Q: How does a binder grip a largely helical surface where nonpolar side chains lie among charged ones? The target is a host attachment protein from Sphingomonadales, possibly a single domain of it, and the minibinder has 74 residues.

Target: MTLDHDTLVLVADGRKALFLRNHGDAQRIDLRTVAHQEREDRKDSDIKTAPAGQSPAPAGTGLGGGTMSEADFHQQEEDRFAKDLAEKVNAMALAKEFEALMVIAPARTMGVLRPLWHKEVTARLTGELVKDMTGRPIPDIEALLAGEAAPPA

Starting binder: SDPTEDIFVEYGERMVKNKVSSEEEMQLYIAEAEERIRKVVSPEEDPEYMVKFEHHRRTALLYARIAAERRANQ

Backbone model:
């Protein structure tokens, strides 16, 4: 897989995303962070729904159309985070911030992103890797993209 | 080929060309885009329409904001 100079590399999961640029070339990958994004949601008691008699139900608390368990809320927040990432990447492509994009994300995140790409992103998309790499140091991500096995976390 | 996407992209480009930097003015452009979309799209016939509409609206705003930040940093 070729990672040309100045390729934008998005490494994401349902909570975190790293925006990296290849300052090197295909023979010597040199990824550097240009932006970082984290979801601010929490399973803290402040985010957990108040008892039913306490607060108005947001759209996500109705059980008739959606599951409102804590796991379902977490899943909706992950999907929302991926949608936010797609919107940002779309905007960057429209603004001509990159000409080549590589995406590394687990299957669920990738599945939410794919239908949301603007055609300008799709035109620049040079590769996808279905992997969860946001918890790894940059050298592990470089090794993955160079075709080497990533060291254990 | 998606008129909602195309119209919001067009208005994003207008905001960039006109160097719009305030959120208030961006919302005026967005409101005009929404009005144009209502004339050519029937949202009642597509249950996913509002999700796609919101997606394209947010993309246009982010595009205008990125461009505005770029201008401020030059």
């Amino acid at each position: 897989m070729t990672l040309d100079h100045d390729t934008l590399v998005l490494v994401a999961d349902g909570r975190k995303a790293l925006f990296l640029r290849n300052h090197g070339d295909a023979q010597r990958i040199d990824l550097r962070t240009v932006a970082h994004q984290e979801r601010e949601d929490r399973k803290d008691s402040d985010i957990k729904t108040a008892p039913a008699g306490q607060s108005p139900a947001p759209a996500g608390t109705g059980l008739g159309g959606g599951t409102m368990s804590e796991a379902d809320f977490h899943q909706q927040e992950e999907d929302r985070f991926a949608k936010d990432l797609a919107e940002k990447v779309n905007a960057m492509a429209l603004a001509k911030e990159f000409e080549a994009l590589m995406v590394i994300a687990p299957a669920r995140t990738m599945g939410v992103l794919r239908p949301l790409w603007h055609k300008e992103v799709t035109a620049r998309l040079t590769g996808e890797l279905v992997k969860d790499m946001t918890g790894r140091p940059i050298p592990d991500i470089e090794a993955l993209l160079a075709g080497e096995a990533a060291p254990p976390a | 080929s998606d008129p909602t996407e195309d119209i919001f992209v067009e208005y994003g480009e207008r905001m960039v060309k006109n160097k719009v930097s305030s959120e208030e003015e961006m919302q005026l452009y967005i409101a005009e885009a929404e009005e144009r979309i209502r004339k050519v799209v029937s949202p009642e016939e597509d249950p996913e329409y509002m999700v796609k509409f919101e997606h394209h609206r947010r993309t246009a705003l982010l595009y205008a904001r990125i461009a505005a930040e770029r201008r401020a940093n030059q």

A: In general, it has to cover nonpolar groups while leaving charges either paired or in water. All structures and binding effects here are computed, and only experiments could confirm them.

Q: Does V9→L in the binder improve predicted binding?

A: Yes, and this design becomes the current lead. In the binder's first helix, valine touches target L94 and H118, whereas leucine touches only L94. The longer side chain may fit that nonpolar neighbour better, though the contacts alone don't explain the gain.

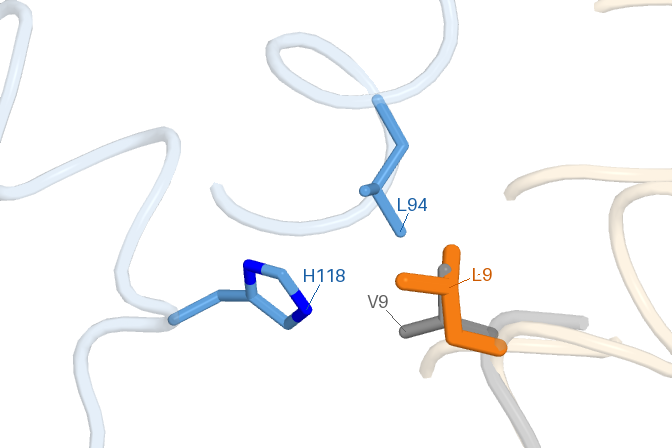
V9→L beside target L94 and H118, with the old side chain gray, the new one orange and target residues blue. In every panel, a dashed line is a polar contact in that particular model; the text follows the consensus of the predictions, so the two can differ.

Q: I need a binder at least as good as the current lead. Does T59→R with L62→W clear that bar?

A: No, it is predicted to fall far short. In the lead's third helix, T59 rests against target N90 and L62 against target E87. With both enlarged, no reliable binding arrangement emerges. Crowding is plausible, but neither substitution can be blamed individually.

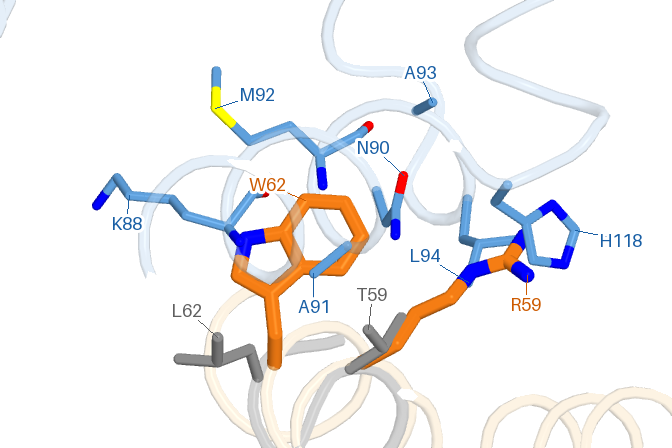
T59→R and L62→W overlaid on the earlier pose, near target K88, N90, A91 and L94.

Q: Is binding impaired by R58→S?

A: Yes, modelled binding is impaired. R58, in the third helix, forms salt bridges with target D84 and E87 and lies against E87. With serine, the binder's placement becomes uncertain, perhaps because so short a side chain supplies neither the packing nor the charge.

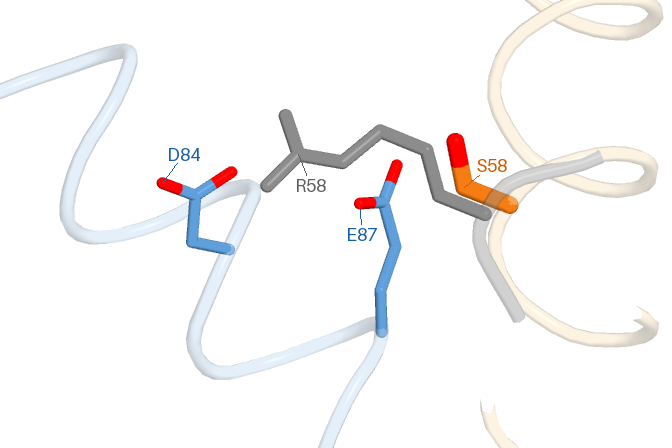
R58→S with target D84 and E87.

Q: Does Y63→Q improve binding?

A: No, it makes predicted binding much worse. Y63 extends from the third helix over target A91, L94 and A95, and the glutamine design finds no dependable placement. A flexible polar amide is probably a poor replacement for a flat ring on this nonpolar patch.

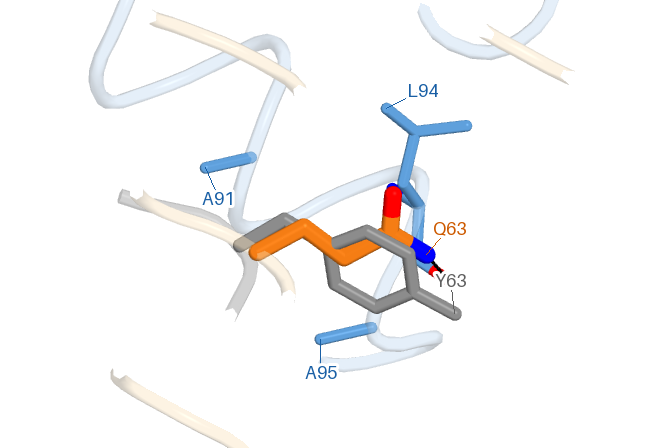
Y63→Q with target A91, L94 and A95.

Q: Is T59→H at least as good as the current lead?

A: No, it falls far short in the predictions. Threonine's contact with target N90 gives way to an uncertain complex. Changing this position alone is enough to do harm, possibly because a ring needs more room than is available.

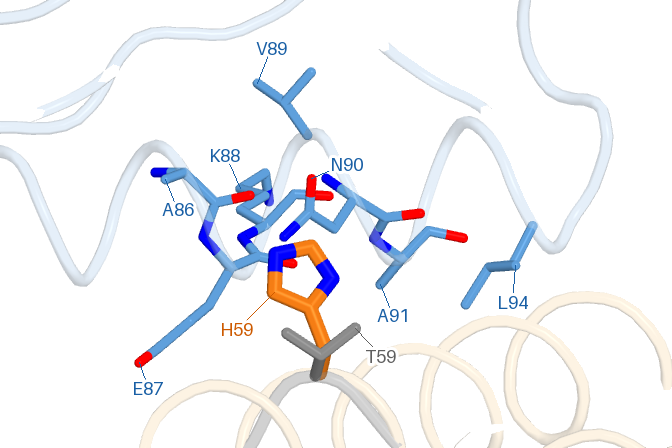
T59→H overlaid on the earlier pose, near target E87, N90 and A91.

Q: Is binding impaired by V51→E together with A67→M?

A: Not at all; predicted binding is greatly enhanced, and both join L9 in the current lead. They lie toward opposite ends of the third helix. Valine only grazes target K83, whereas glutamate forms a salt bridge with it. Alanine has no lasting contact, whereas methionine reaches target A95. Binder R58 loses its bridge to target D84. The new charge pair and nonpolar contact may both help, but their shares can't be separated.

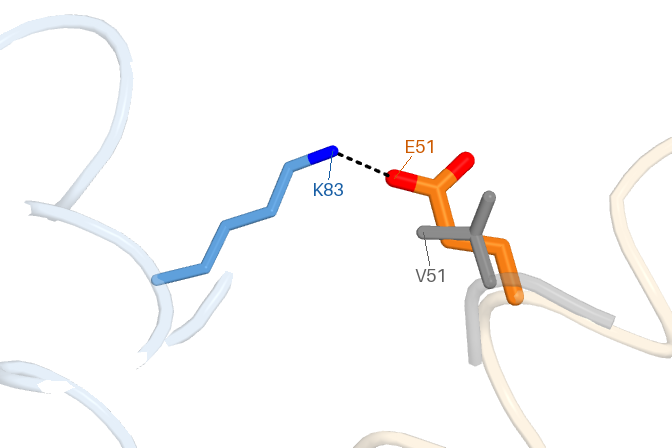
V51→E with target K83.

Q: Does Y63→P with M67→E improve binding?

A: No, computed binding is far worse. In the lead, Y63 covers target A91, L94 and A95, and M67 also meets A95. This design has no trustworthy bound structure. Proline tends to disrupt helices, and glutamate brings charge to a nonpolar contact, so either could be responsible.

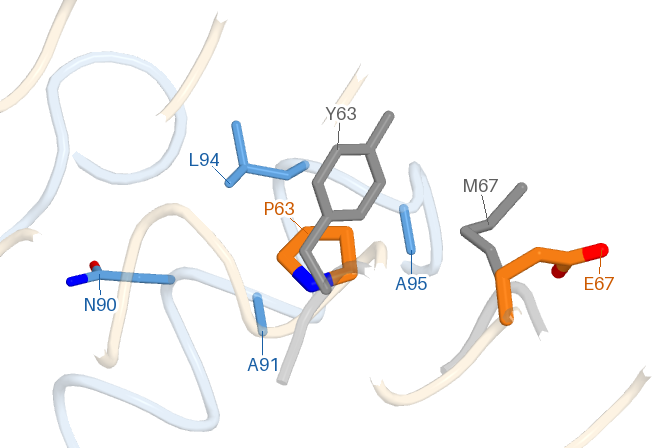
Y63→P and M67→E overlaid on the earlier pose, near target A91, L94 and A95.

Q: Does T4→F clear the bar set by the current lead?

A: Yes, it is predicted to surpass it, so F4 is carried forward. Neither residue at this first-helix position makes a steady target contact. Nearby, binder E5 gains contact with target K119, while binder L9 loses its packing against target L94. The benefit may be indirect, and its cause is unclear.

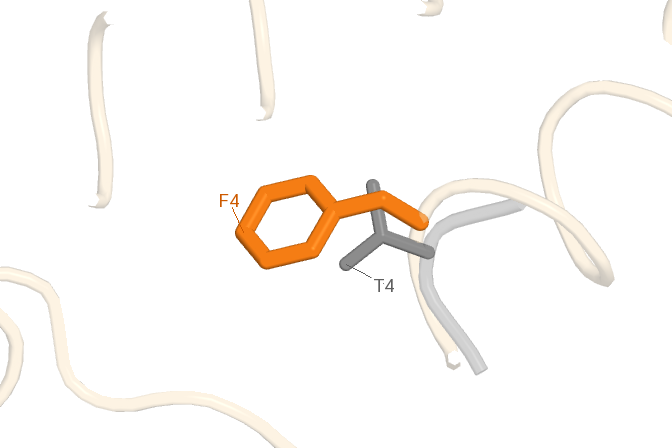
T4→F, with no target residue close enough to be drawn.

Q: Is binding impaired by Y63→H?

A: No, it's preserved in the prediction, and the lead keeps tyrosine. Histidine covers the same target residues, A91, L94 and A95, and adds a hydrogen bond to the L94 backbone. Set beside the glutamine result, this suggests that a flat ring is what matters.

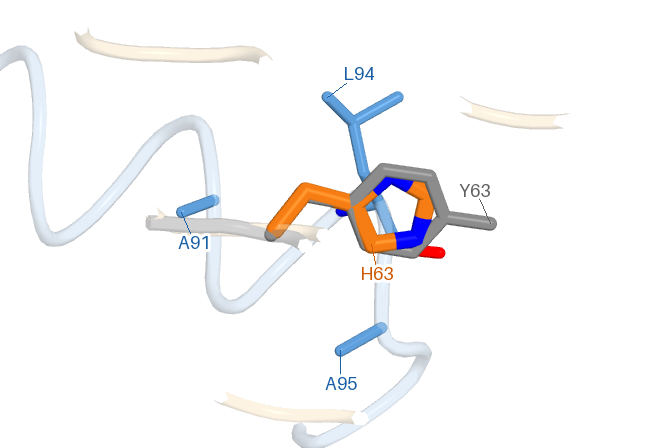
Y63→H with target A91, L94 and A95.

Q: Does T59→R with R70→E improve binding?

A: No, expected binding is much worse, with no convincing docked arrangement. In the lead, T59 meets target N90, while R70, late in the third helix, forms a salt bridge with target E97 and a hydrogen bond to the backbone of target A95. Glutamate could repel E97, and arginine could crowd position 59, but the pair doesn't distinguish these effects.

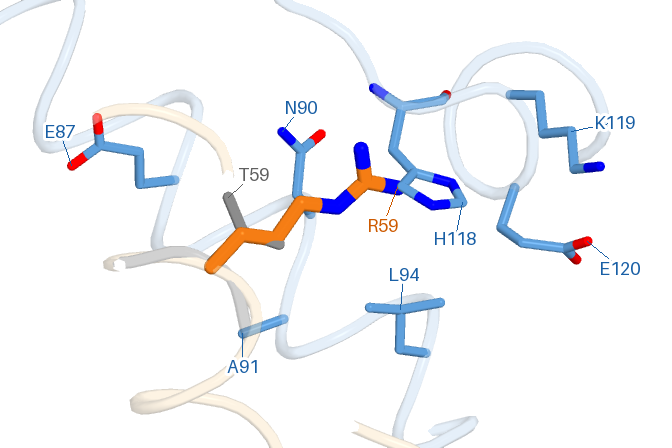
T59→R overlaid on the earlier pose, near target E87, N90, L94 and H118.

Q: Does T59→I at least match the current lead?

A: No, its predicted binding falls short. Isoleucine keeps threonine's contact with target N90 and adds target E87 and A91, while binder L9 regains target L94. More contacts need not mean a better fit. Isoleucine branches like threonine, but its extra bulk or missing hydroxyl may be costly here.

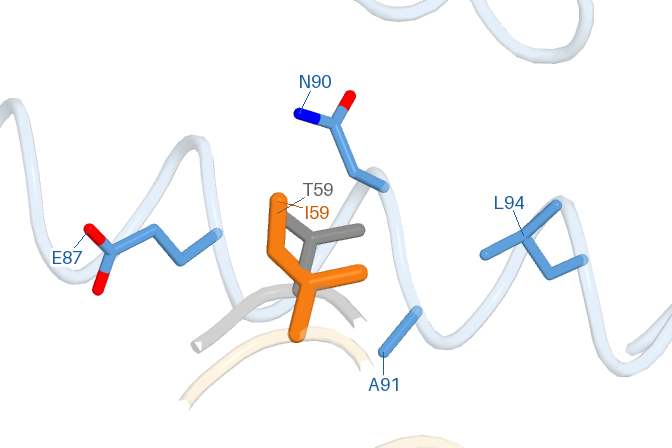
T59→I with target E87, N90, A91 and L94.

Q: Is binding impaired by R70→L?

A: Yes, severely in the prediction, and the binder can't be placed reliably. Leucine's side chain can neither pair with target E97 nor donate a hydrogen bond to the backbone of target A95. That suggests arginine's polar interactions anchor this end of the helix.

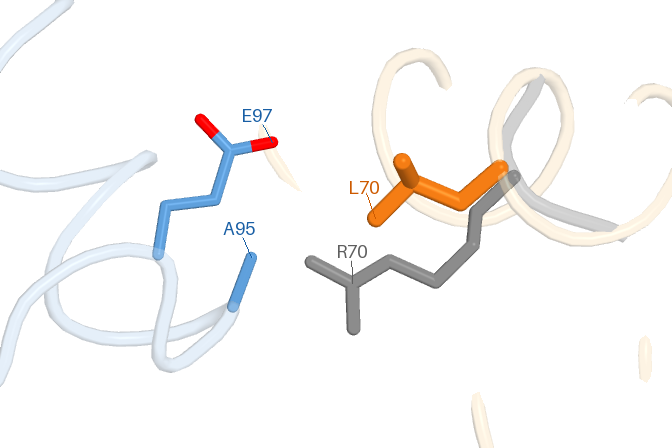
R70→L overlaid on the earlier pose, near target A95 and E97.

Q: Does R58→L improve binding?

A: No, it's predicted to be roughly neutral, so arginine stays. Leucine gives up the salt bridge to target E87 but still lies against that residue, and binder H55 gains a hydrogen bond to target N90. Since serine fares worse, albeit in an earlier lead, packing seems more important here than charge.

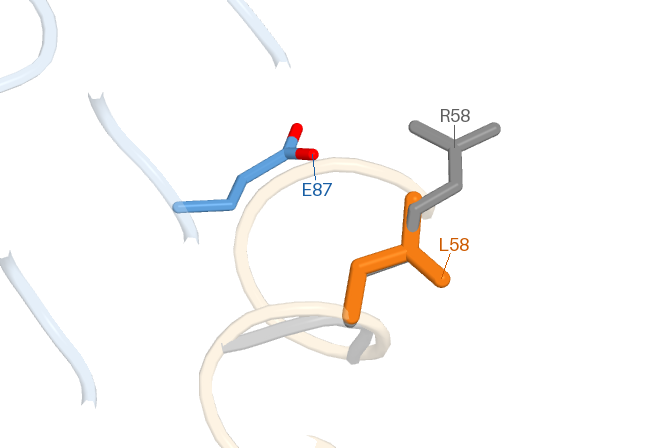
R58→L with target E87.

Q: Does L9→K with T59→N measure up to the current lead?

A: No, its computed binding falls far short. In the lead, L9 only brushes target L94, H118 and K119, and T59 sits against target N90. The new complex is too uncertain to interpret. Lysine might repel target K119, or asparagine might suit the helix and its surroundings less well than threonine.

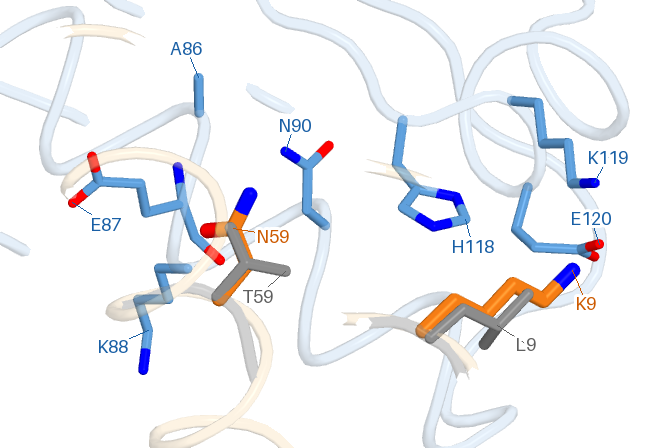
L9→K and T59→N overlaid on the earlier pose, near target E87, N90, H118 and K119.

Q: Is binding impaired by E51→Y?

A: No, modelled binding is preserved, and the lead retains glutamate. Tyrosine trades the salt bridge with target K83 for packing against target K83 and L116. Binder H55 also gains contact with K83 and a hydrogen bond to target N90. These additions may offset the lost charge pair.

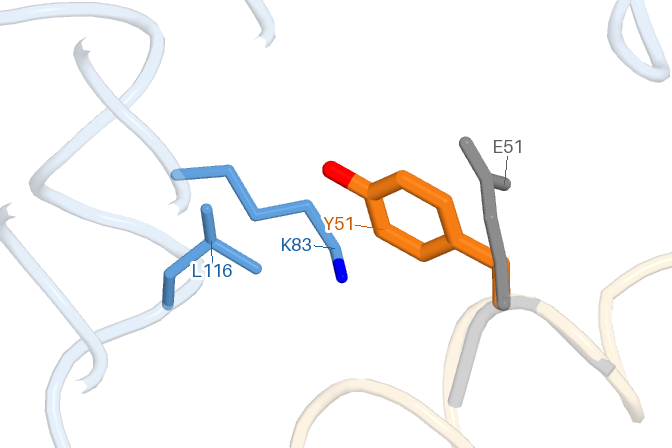
E51→Y with target K83 and L116.

Q: Does L62→Y improve binding?

A: No, the predicted effect is roughly neutral, and leucine stays. Leucine touches target E87, while tyrosine spans target D84, E87 and K88 and hydrogen-bonds to D84. Binder R58 also recovers its bridge to D84. The cost of drawing those charged groups out of water may cancel the gains.

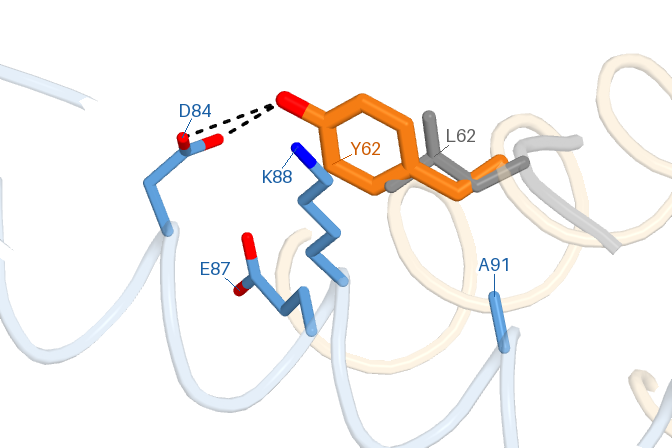
L62→Y with target D84, E87, K88 and A91.

Q: Does T59→Y clear the bar of the current lead?

A: No, it is predicted to fall far short. Threonine's contact with target N90 disappears, and tyrosine finds no stable partner. The binder shifts, its H55 losing a hydrogen bond to target E87 and its I66 losing contact with target M92. The ring probably doesn't fit the original arrangement.

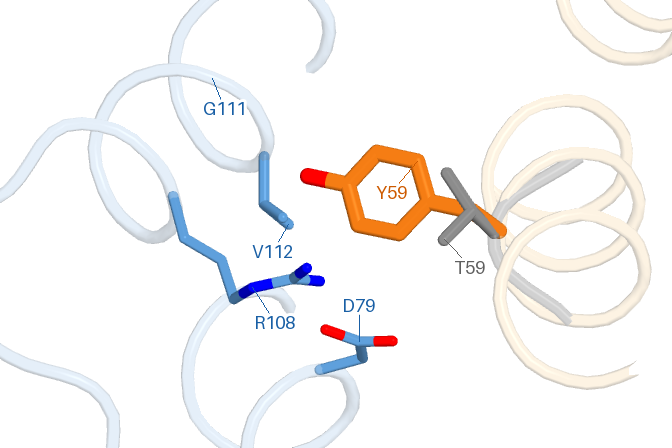
T59→Y with the old binder overlaid on the new pose, near target D79, R108, G111 and V112.

Q: Which design comes out best overall?

A: The one carrying T4→F, V9→L, V51→E and A67→M. Its predicted binding is far better than the starting binder's, and its interface is modelled with confidence.

Its sequence: SDPFEDIFLEYGERMVKNKVSSEEEMQLYIAEAEERIRKVVSPEEDPEYMEKFEHHRRTALLYARIMAERRANQ

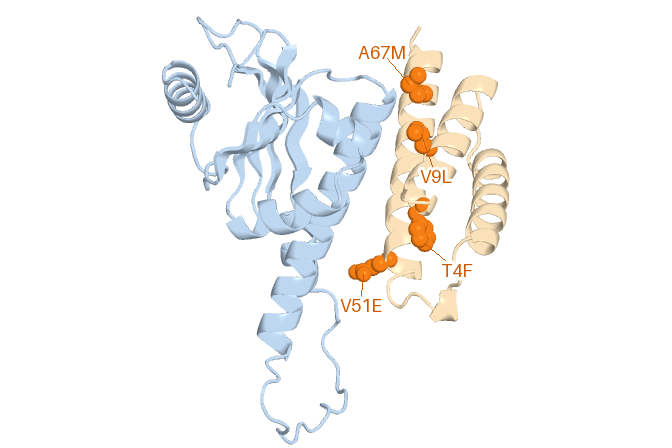
The final complex, with the target pale blue, the binder pale orange and side chains that differ from the start as orange spheres.

Q: What does this target want from a binder?

A: The predictions favor a helix that covers the target's nonpolar patch and pairs with charges on either side. Binder Y63, I66 and M67 together cover target A91, M92, L94 and A95, with a ring, tyrosine or histidine, preferred at 63. At one end, binder R70 holds target E97 and the A95 backbone. At the other, binder position 51 meets target K83 with either glutamate or tyrosine.

Between them, binder H55 hydrogen-bonds to target E87 and the L116 backbone, though no design varies H55 or I66. Binder positions 58 and 62 suit side chains long enough to lie against target E87: arginine or leucine at 58, leucine or tyrosine at 62. In the first helix, binder E5 and D6 engage target K119, while F4 and L9 are favored for less clear reasons.

The predictions also favor keeping the small threonine at binder position 59, where every design with a replacement fares worse. They argue against serine at 58, glutamine at 63 and giving up arginine at 70.